# Fitting a minibinder to a bacterial nucleotidyl transferase domain

The binder covers a mostly helical patch of a bacterial polymerase nucleotidyl transferase domain-containing protein. A short loop leads into a helix bearing a tyrosine and a phenylalanine, followed by arginines and acidic residues. The binder has 86 residues and meets this surface mainly with its first and second helices.

Target sequence: MRRSDVLETLRRRRESWRTYGVRRLGLFGSFAYDRARGDSDIDLLVEFERETGYFGLVRLRTRLEDLLGRRVDIVTPAALKGPIRQRILEAVIYVE

Starting binder: MSKLEEAAERLLKEGEESAKEISKLKSKKEAERLYEIDKKALKETVAELKKEYKGEATEKSVKKLAKAAKKVEKALEKAYKKVINQ

Structure prediction before any mutation:
Amino acid sequence: MRRSDVLETLRRRRESWRTYGVRRLGLFGSFAYDRARGDSDIDLLVEFERETGYFGLVRLRTRLEDLLGRRVDIVTPAALKGPIRQRILEAVIYVE
Amino acid sequence: MSKLEEAAERLLKEGEESAKEISKLKSKKEAERLYEIDKKALKETVAELKKEYKGEATEKSVKKLAKAAKKVEKALEKAYKKVINQ
Repeated sequence: MRRSDVLETLRRRRESWRTYGVRRLGLFGSFAYDRARGDSDIDLLVEFERETGYFGLVRLRTRLEDLLGRRVDIVTPAALKGPIRQRILEAVIYVE
Repeated sequence: MSKLEEAAERLLKEGEESAKEISKLKSKKEAERLYEIDKKALKETVAELKKEYKGEATEKSVKKLAKAAKKVEKALEKAYKKVINQ
């Protein structure tokens, strides 16, 4: 699975994850650099339209794992700290 | 009130809201799926809260969290059964 496969799947299946209150979804980490290995998790930056709760986050993660057939790590902008925040935001590839 | 007790109250409120969402579903298959996901979310959230607030946890606050989790579990089950018995 390559970067383009992940982005195409997320774009094609937008309605499957938009219903979870997602405003914008971005790919970062090893998949964004097209350096993912067979066991790499998919790192997604999620911007919510509204505050999500304990249950909403897990529901979204589970849905994304089903769509992509691989483990997904979800990060929100608020969870990014220090210099890593700027690096991620500069390199993130948003799903159109 | 301690941070863990506040988290327990939040967990209960959000869990009851999630149960209400399940109870509105028309599809038995979708209700079963969401019920299983929410049970997993409950277990993971309880574990994460205990880990996050380990340093300030008291017997009282841990019991409050456990009580909230039990109430959420029952609310989820009741909501699921309502859908499958319609």

All structures and changes in binding here are computed, not measured. Each design is built from and compared with the template, the best binder so far. Replacements are always in the binder, and target residues are marked as such.

## Around the aromatic side chains

Q: What do R10K and D38V do to the starting binder?

A: Predicted affinity falls sharply. In the template, R10 on helix 1 rests against target Y54, while D38 on helix 2 touches target F55 and forms a salt bridge with target R59. Valine cannot keep that bridge, but no reliable binding position emerges, so the cause is uncertain.

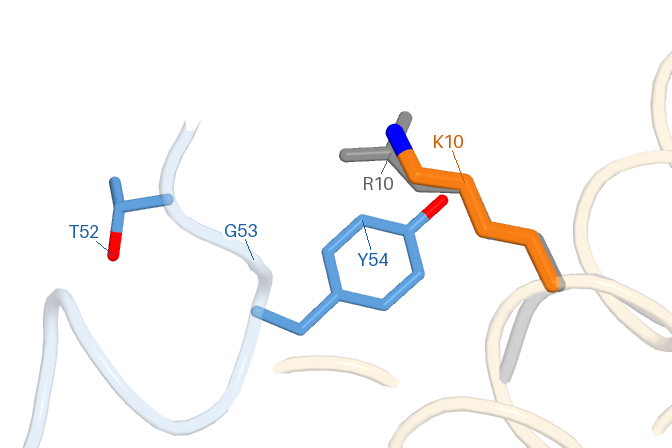
R10K on the earlier pose near target T52, G53 and Y54, with the old side chain gray, the new one orange and the target blue. In every panel, a dashed line is a polar contact in that particular model; some don't hold up in repeat predictions, and the text doesn't count them.

Q: How do D38E and L42Y fare?

A: This design is expected to be a much weaker binder. It cannot be placed with confidence. D38 and L42 both border target F55, so larger side chains may crowd the ring, even with the acidic charge kept.

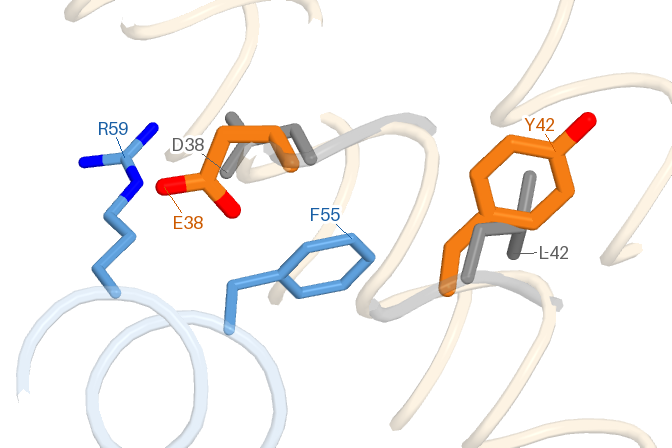
D38E and L42Y on the earlier pose, with target F55 and R59.

Q: What happens with R10K and E14P?

A: The pair is predicted to be very harmful. Again the binding position is uncertain. E14 touches target G53 and F55 and hydrogen-bonds to the backbone of target Y54. Proline lacks that polar reach and may disturb helix 1.

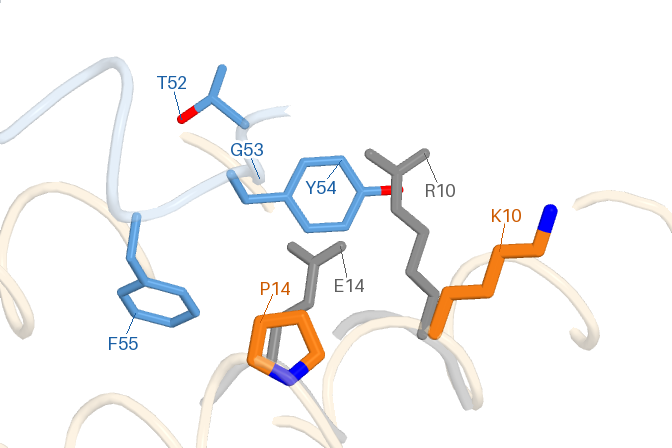
E14P and R10K on the earlier pose, beside target T52 through F55.

Q: What about S18V with L42K?

A: Predicted affinity rises, and this becomes the template. S18 touched target F55, and V18 reaches target R59 too, plausibly offering a better nonpolar surface. K42 keeps leucine's contact with target F55, while binder R33 loses its salt bridge to target D66. Neither replacement can be credited alone.

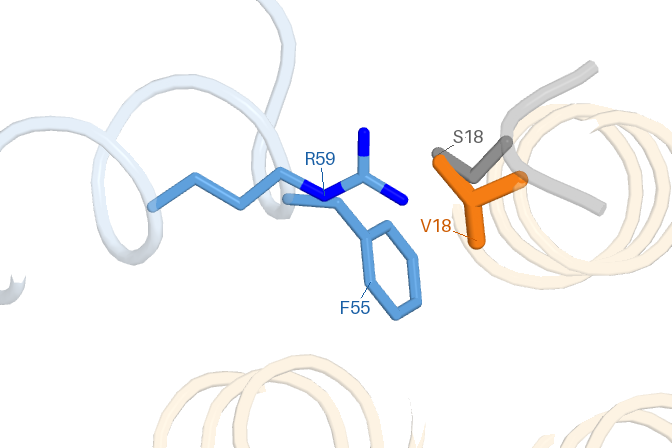
S18V with target F55 and R59.

## Where helices 1 and 2 meet the target

Q: How does the template respond to I37Y and K42F?

A: It is predicted to bind far worse. I37 lay against target V58, R59 and T62. The binder now sits differently, with Y37 hydrogen-bonded to target E51, although F42 still meets target F55. The added bulk may not fit the earlier arrangement.

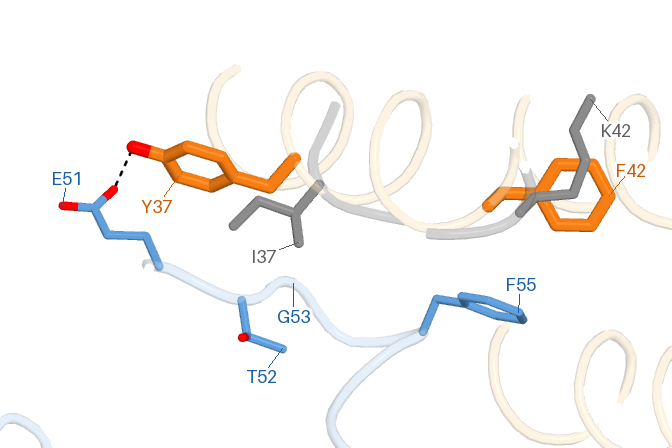
I37Y and K42F near target E51, T52, G53 and F55, with the old binder overlaid on the new pose.

Q: What follows from L11I and E21L?

A: The design ranks lower. L11 touched target Y54 and F55, and E21 paired with target R59, but neither new residue keeps a lasting contact. The binder moves, and its E14 loses the hydrogen bond to target Y54.

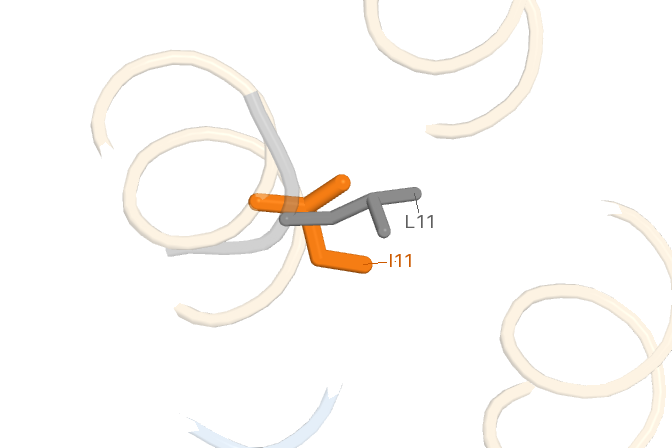
L11I with the old binder overlaid on the new pose, and no target residue near enough to draw.

Q: What does R10A do alone?

A: It is predicted to be helpful and is carried forward. Alanine gives up arginine's contact with target Y54, and binder E21 loses its bridge to target R59. As the binder resettles, E14 trades its hydrogen bond to target Y54 for bonds to the backbone of target G53, F55 and G56. Removing the long side chain may let the carboxylate nestle at the start of the target helix, where backbone NH groups welcome negative charge.

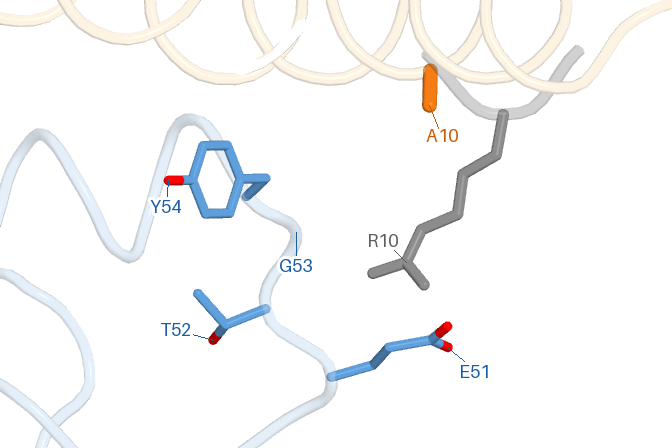
R10A beside target E51 through Y54.

## The arginine face and the loop

Q: What is the effect of L34E with D38S?

A: This design is expected to be a stronger binder and becomes the template. L34 leaned on target R63, whereas E34 hydrogen-bonds to target Y20 and forms a salt bridge with target R59. S38 replaces aspartate's bridge to that arginine with a hydrogen bond, and binder A41 gains contact with target F55. Moving the charge outward may let helix 2 sit more snugly.

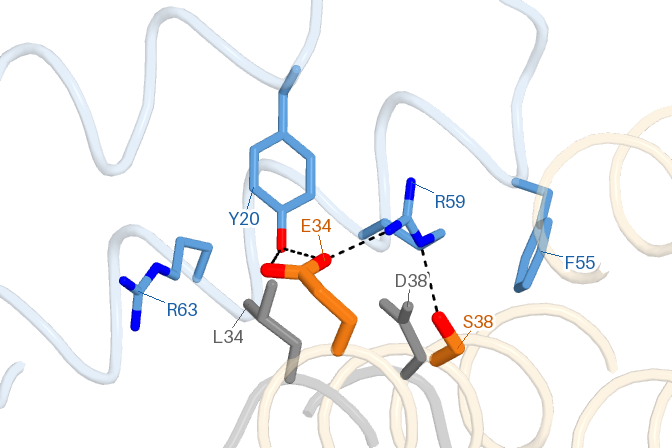
D38S and L34E with target Y20, F55, R59 and R63.

Q: How do E34R and I37L compare?

A: They rank far lower. R34 loses glutamate's bonds and puts positive charge beside target R59, which probably repels it. L37 keeps contact with target T62 but exchanges target R59 and R63 for Y20.

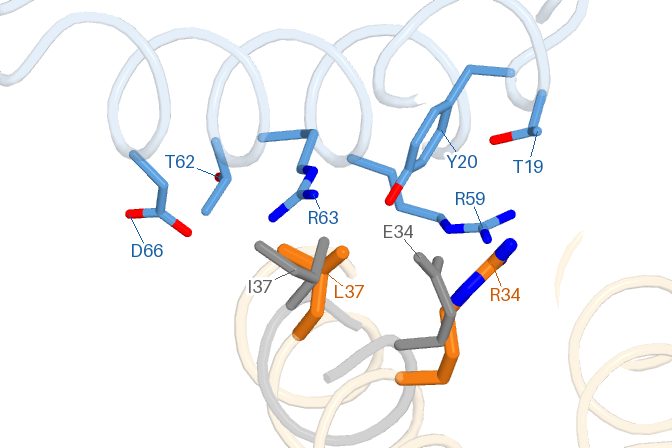
I37L and E34R with target Y20, R59, T62 and R63.

Q: What does E14Y change?

A: Predicted affinity holds about level, and the template stays. Tyrosine gives up glutamate's backbone hydrogen bonds, but bonds to target E51 and lies along target E51, T52 and G53. These loop contacts may offset the loss.

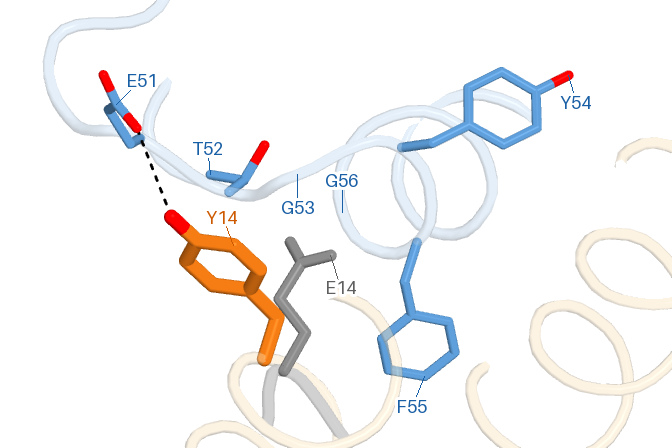
E14Y beside target E51 through G56.

Q: What comes of E34K and T45W?

A: Predicted affinity drops steeply. K34 loses the bonds to target Y20 and R59 and, like arginine before it, brings positive charge near the latter. W45 extends threonine's contact with target Y54 to F55, but binder E14 loses its bonds to target G53 and G56.

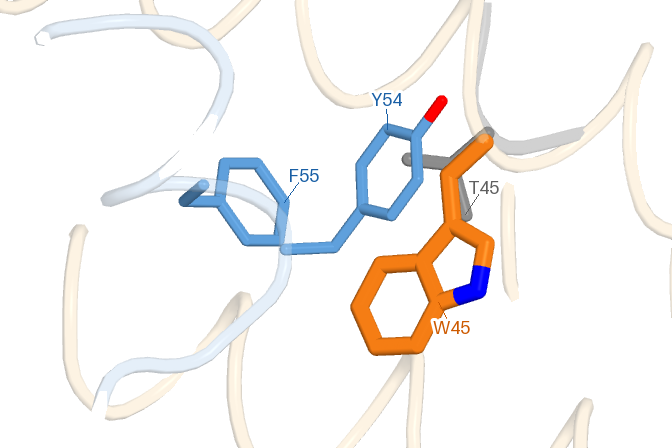
T45W with target Y54 and F55, the old binder overlaid on the new pose.

## The middle of helix 2 and its neighbours

Q: How does A41L fare alongside E77D?

A: The combination is predicted to be very harmful. No dependable pose is found. A41 sits among target F55, V58 and R59, while E77 on helix 3 has no regular contact with the target. Crowding by leucine is therefore the likelier cause.

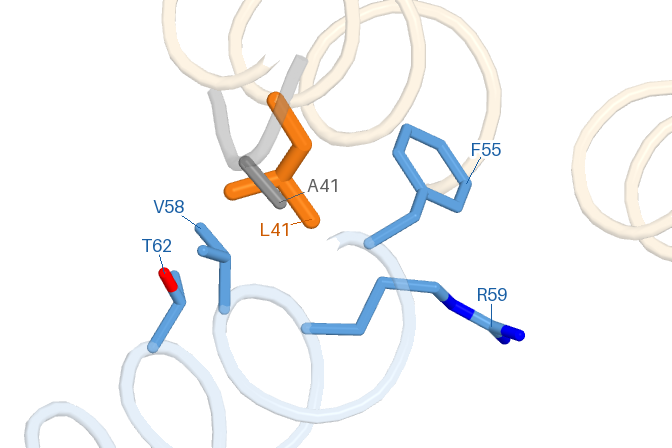
A41L with target F55, V58, R59 and T62.

Q: What happens with E14W and E44R?

A: A much weaker binder is expected. W14 touches target G53, Y54 and F55 without glutamate's backbone bonds or the bond to target E51 that tyrosine made. R44 gains a salt bridge to target E65, but now faces the positive charge of target R61, formerly glutamate's partner.

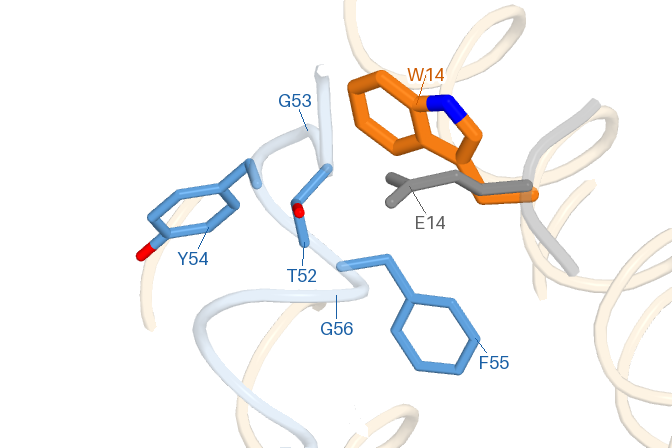
E14W beside target T52 through G56.

Q: What do K42Y and L49Y bring?

A: The design is predicted to bind far worse. Y42 still meets target F55, while Y49 loses leucine's faint contact with target Y54. The binder slides, breaking E14's bonds to target F55 and G56. A ring at position 42 may push it out of place.

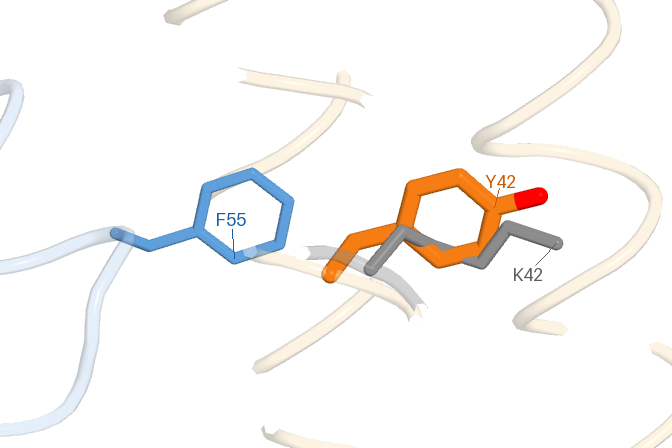
K42Y with target F55, the old binder overlaid on the new pose.

Q: And A41L with T45D?

A: Predicted affinity falls a long way. The complex cannot be modelled confidently. Leucine again enlarges position 41, and aspartate puts a charge where T45 rested against target Y54, so either could be responsible.

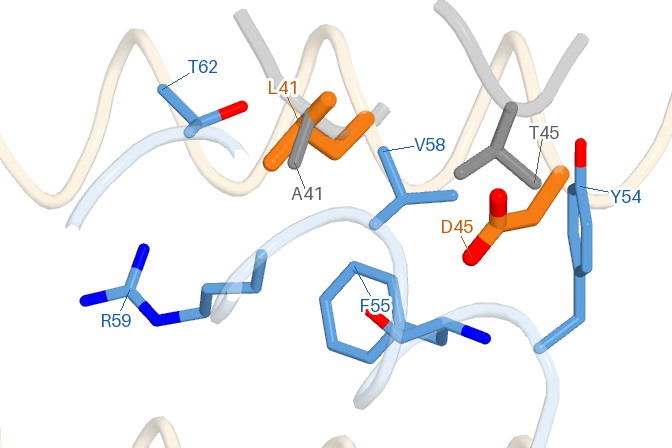
A41L and T45D with target Y54, F55, V58, R59 and T62.

Q: What does E44F do by itself?

A: It is predicted to bind worse. Phenylalanine lies against target V58 and R61 but forfeits the salt bridge to the latter. Binder E48 also loses its bonds to target Y54 and R61. Nonpolar contact seems a poor substitute for these polar links.

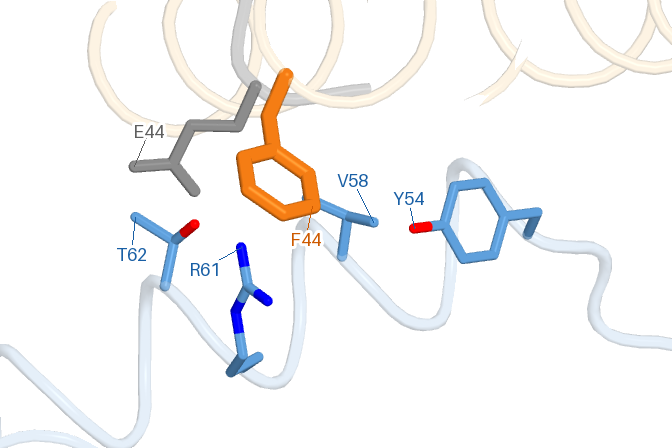
E44F with target Y54, V58, R61 and T62.

Q: How about L11H with A41V?

A: This design ranks far lower. Its placement on the target is unresolved. Histidine is more polar than L11, which touched target F55, and even valine may be too large for alanine's space.

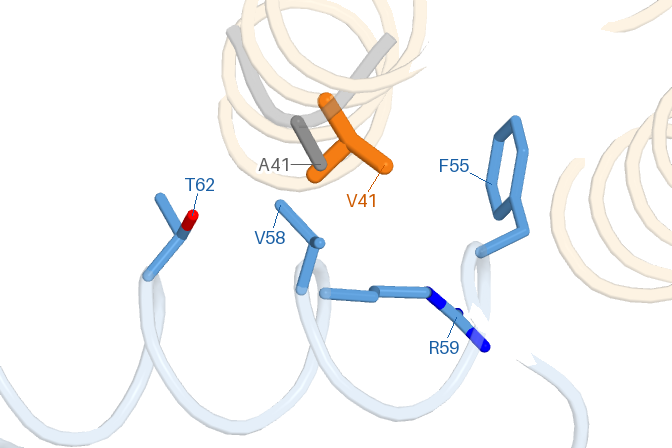
A41V with target F55, V58, R59 and T62.

Q: What is the result of E14K?

A: Predicted affinity falls sharply. Lysine keeps contact with target F55 but loses the backbone hydrogen bonds. Since neutral tyrosine was tolerated, the likely problem is positive charge at the start of the target helix, with no new bond to compensate.

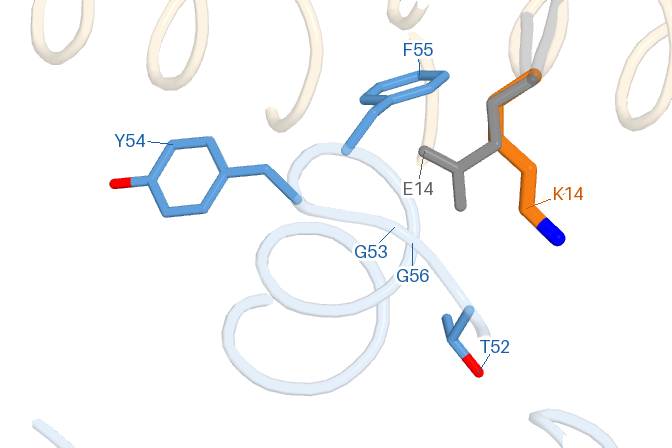
E14K beside target T52 through G56.

## What this target wants

The best design carries R10A, S18V, L34E, D38S and L42K. It has a confidently modelled interface and is expected to be a far stronger binder than the starting one.

Final binder: MSKLEEAAEALLKEGEEVAKEISKLKSKKEAEREYEISKKAKKETVAELKKEYKGEATEKSVKKLAKAAKKVEKALEKAYKKVINQ

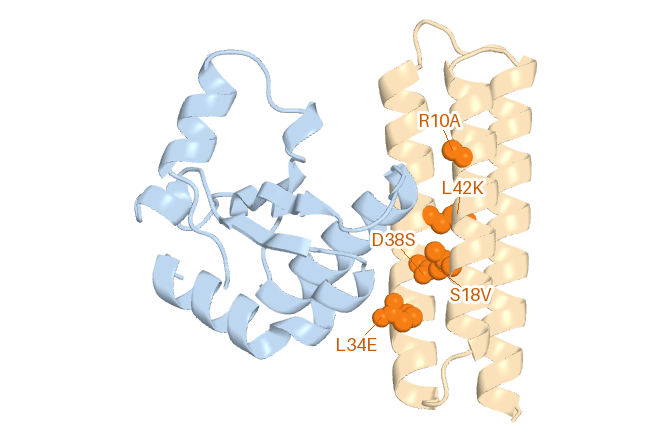
The final complex, with the target pale blue, the binder pale orange and the changed side chains as orange spheres.

The predictions favor a close fit around target F55, made by binder L11, V18, A41 and K42, with I37 along the target helix and T45 against target Y54. They favor alanine over arginine at position 10, and glutamate at 14 to bond with the target backbone, though tyrosine does about as well there. Target R59 is served by an acid at binder position 34 and a small serine at 38, while target R61 pairs with binder E44 and E48.

The predictions disfavor lysine at 14 and phenylalanine at 44. They also argue against positive charge at 34 or 44, aromatic rings at 42 and anything larger than alanine at 41, although those lessons rest on paired replacements and are less certain.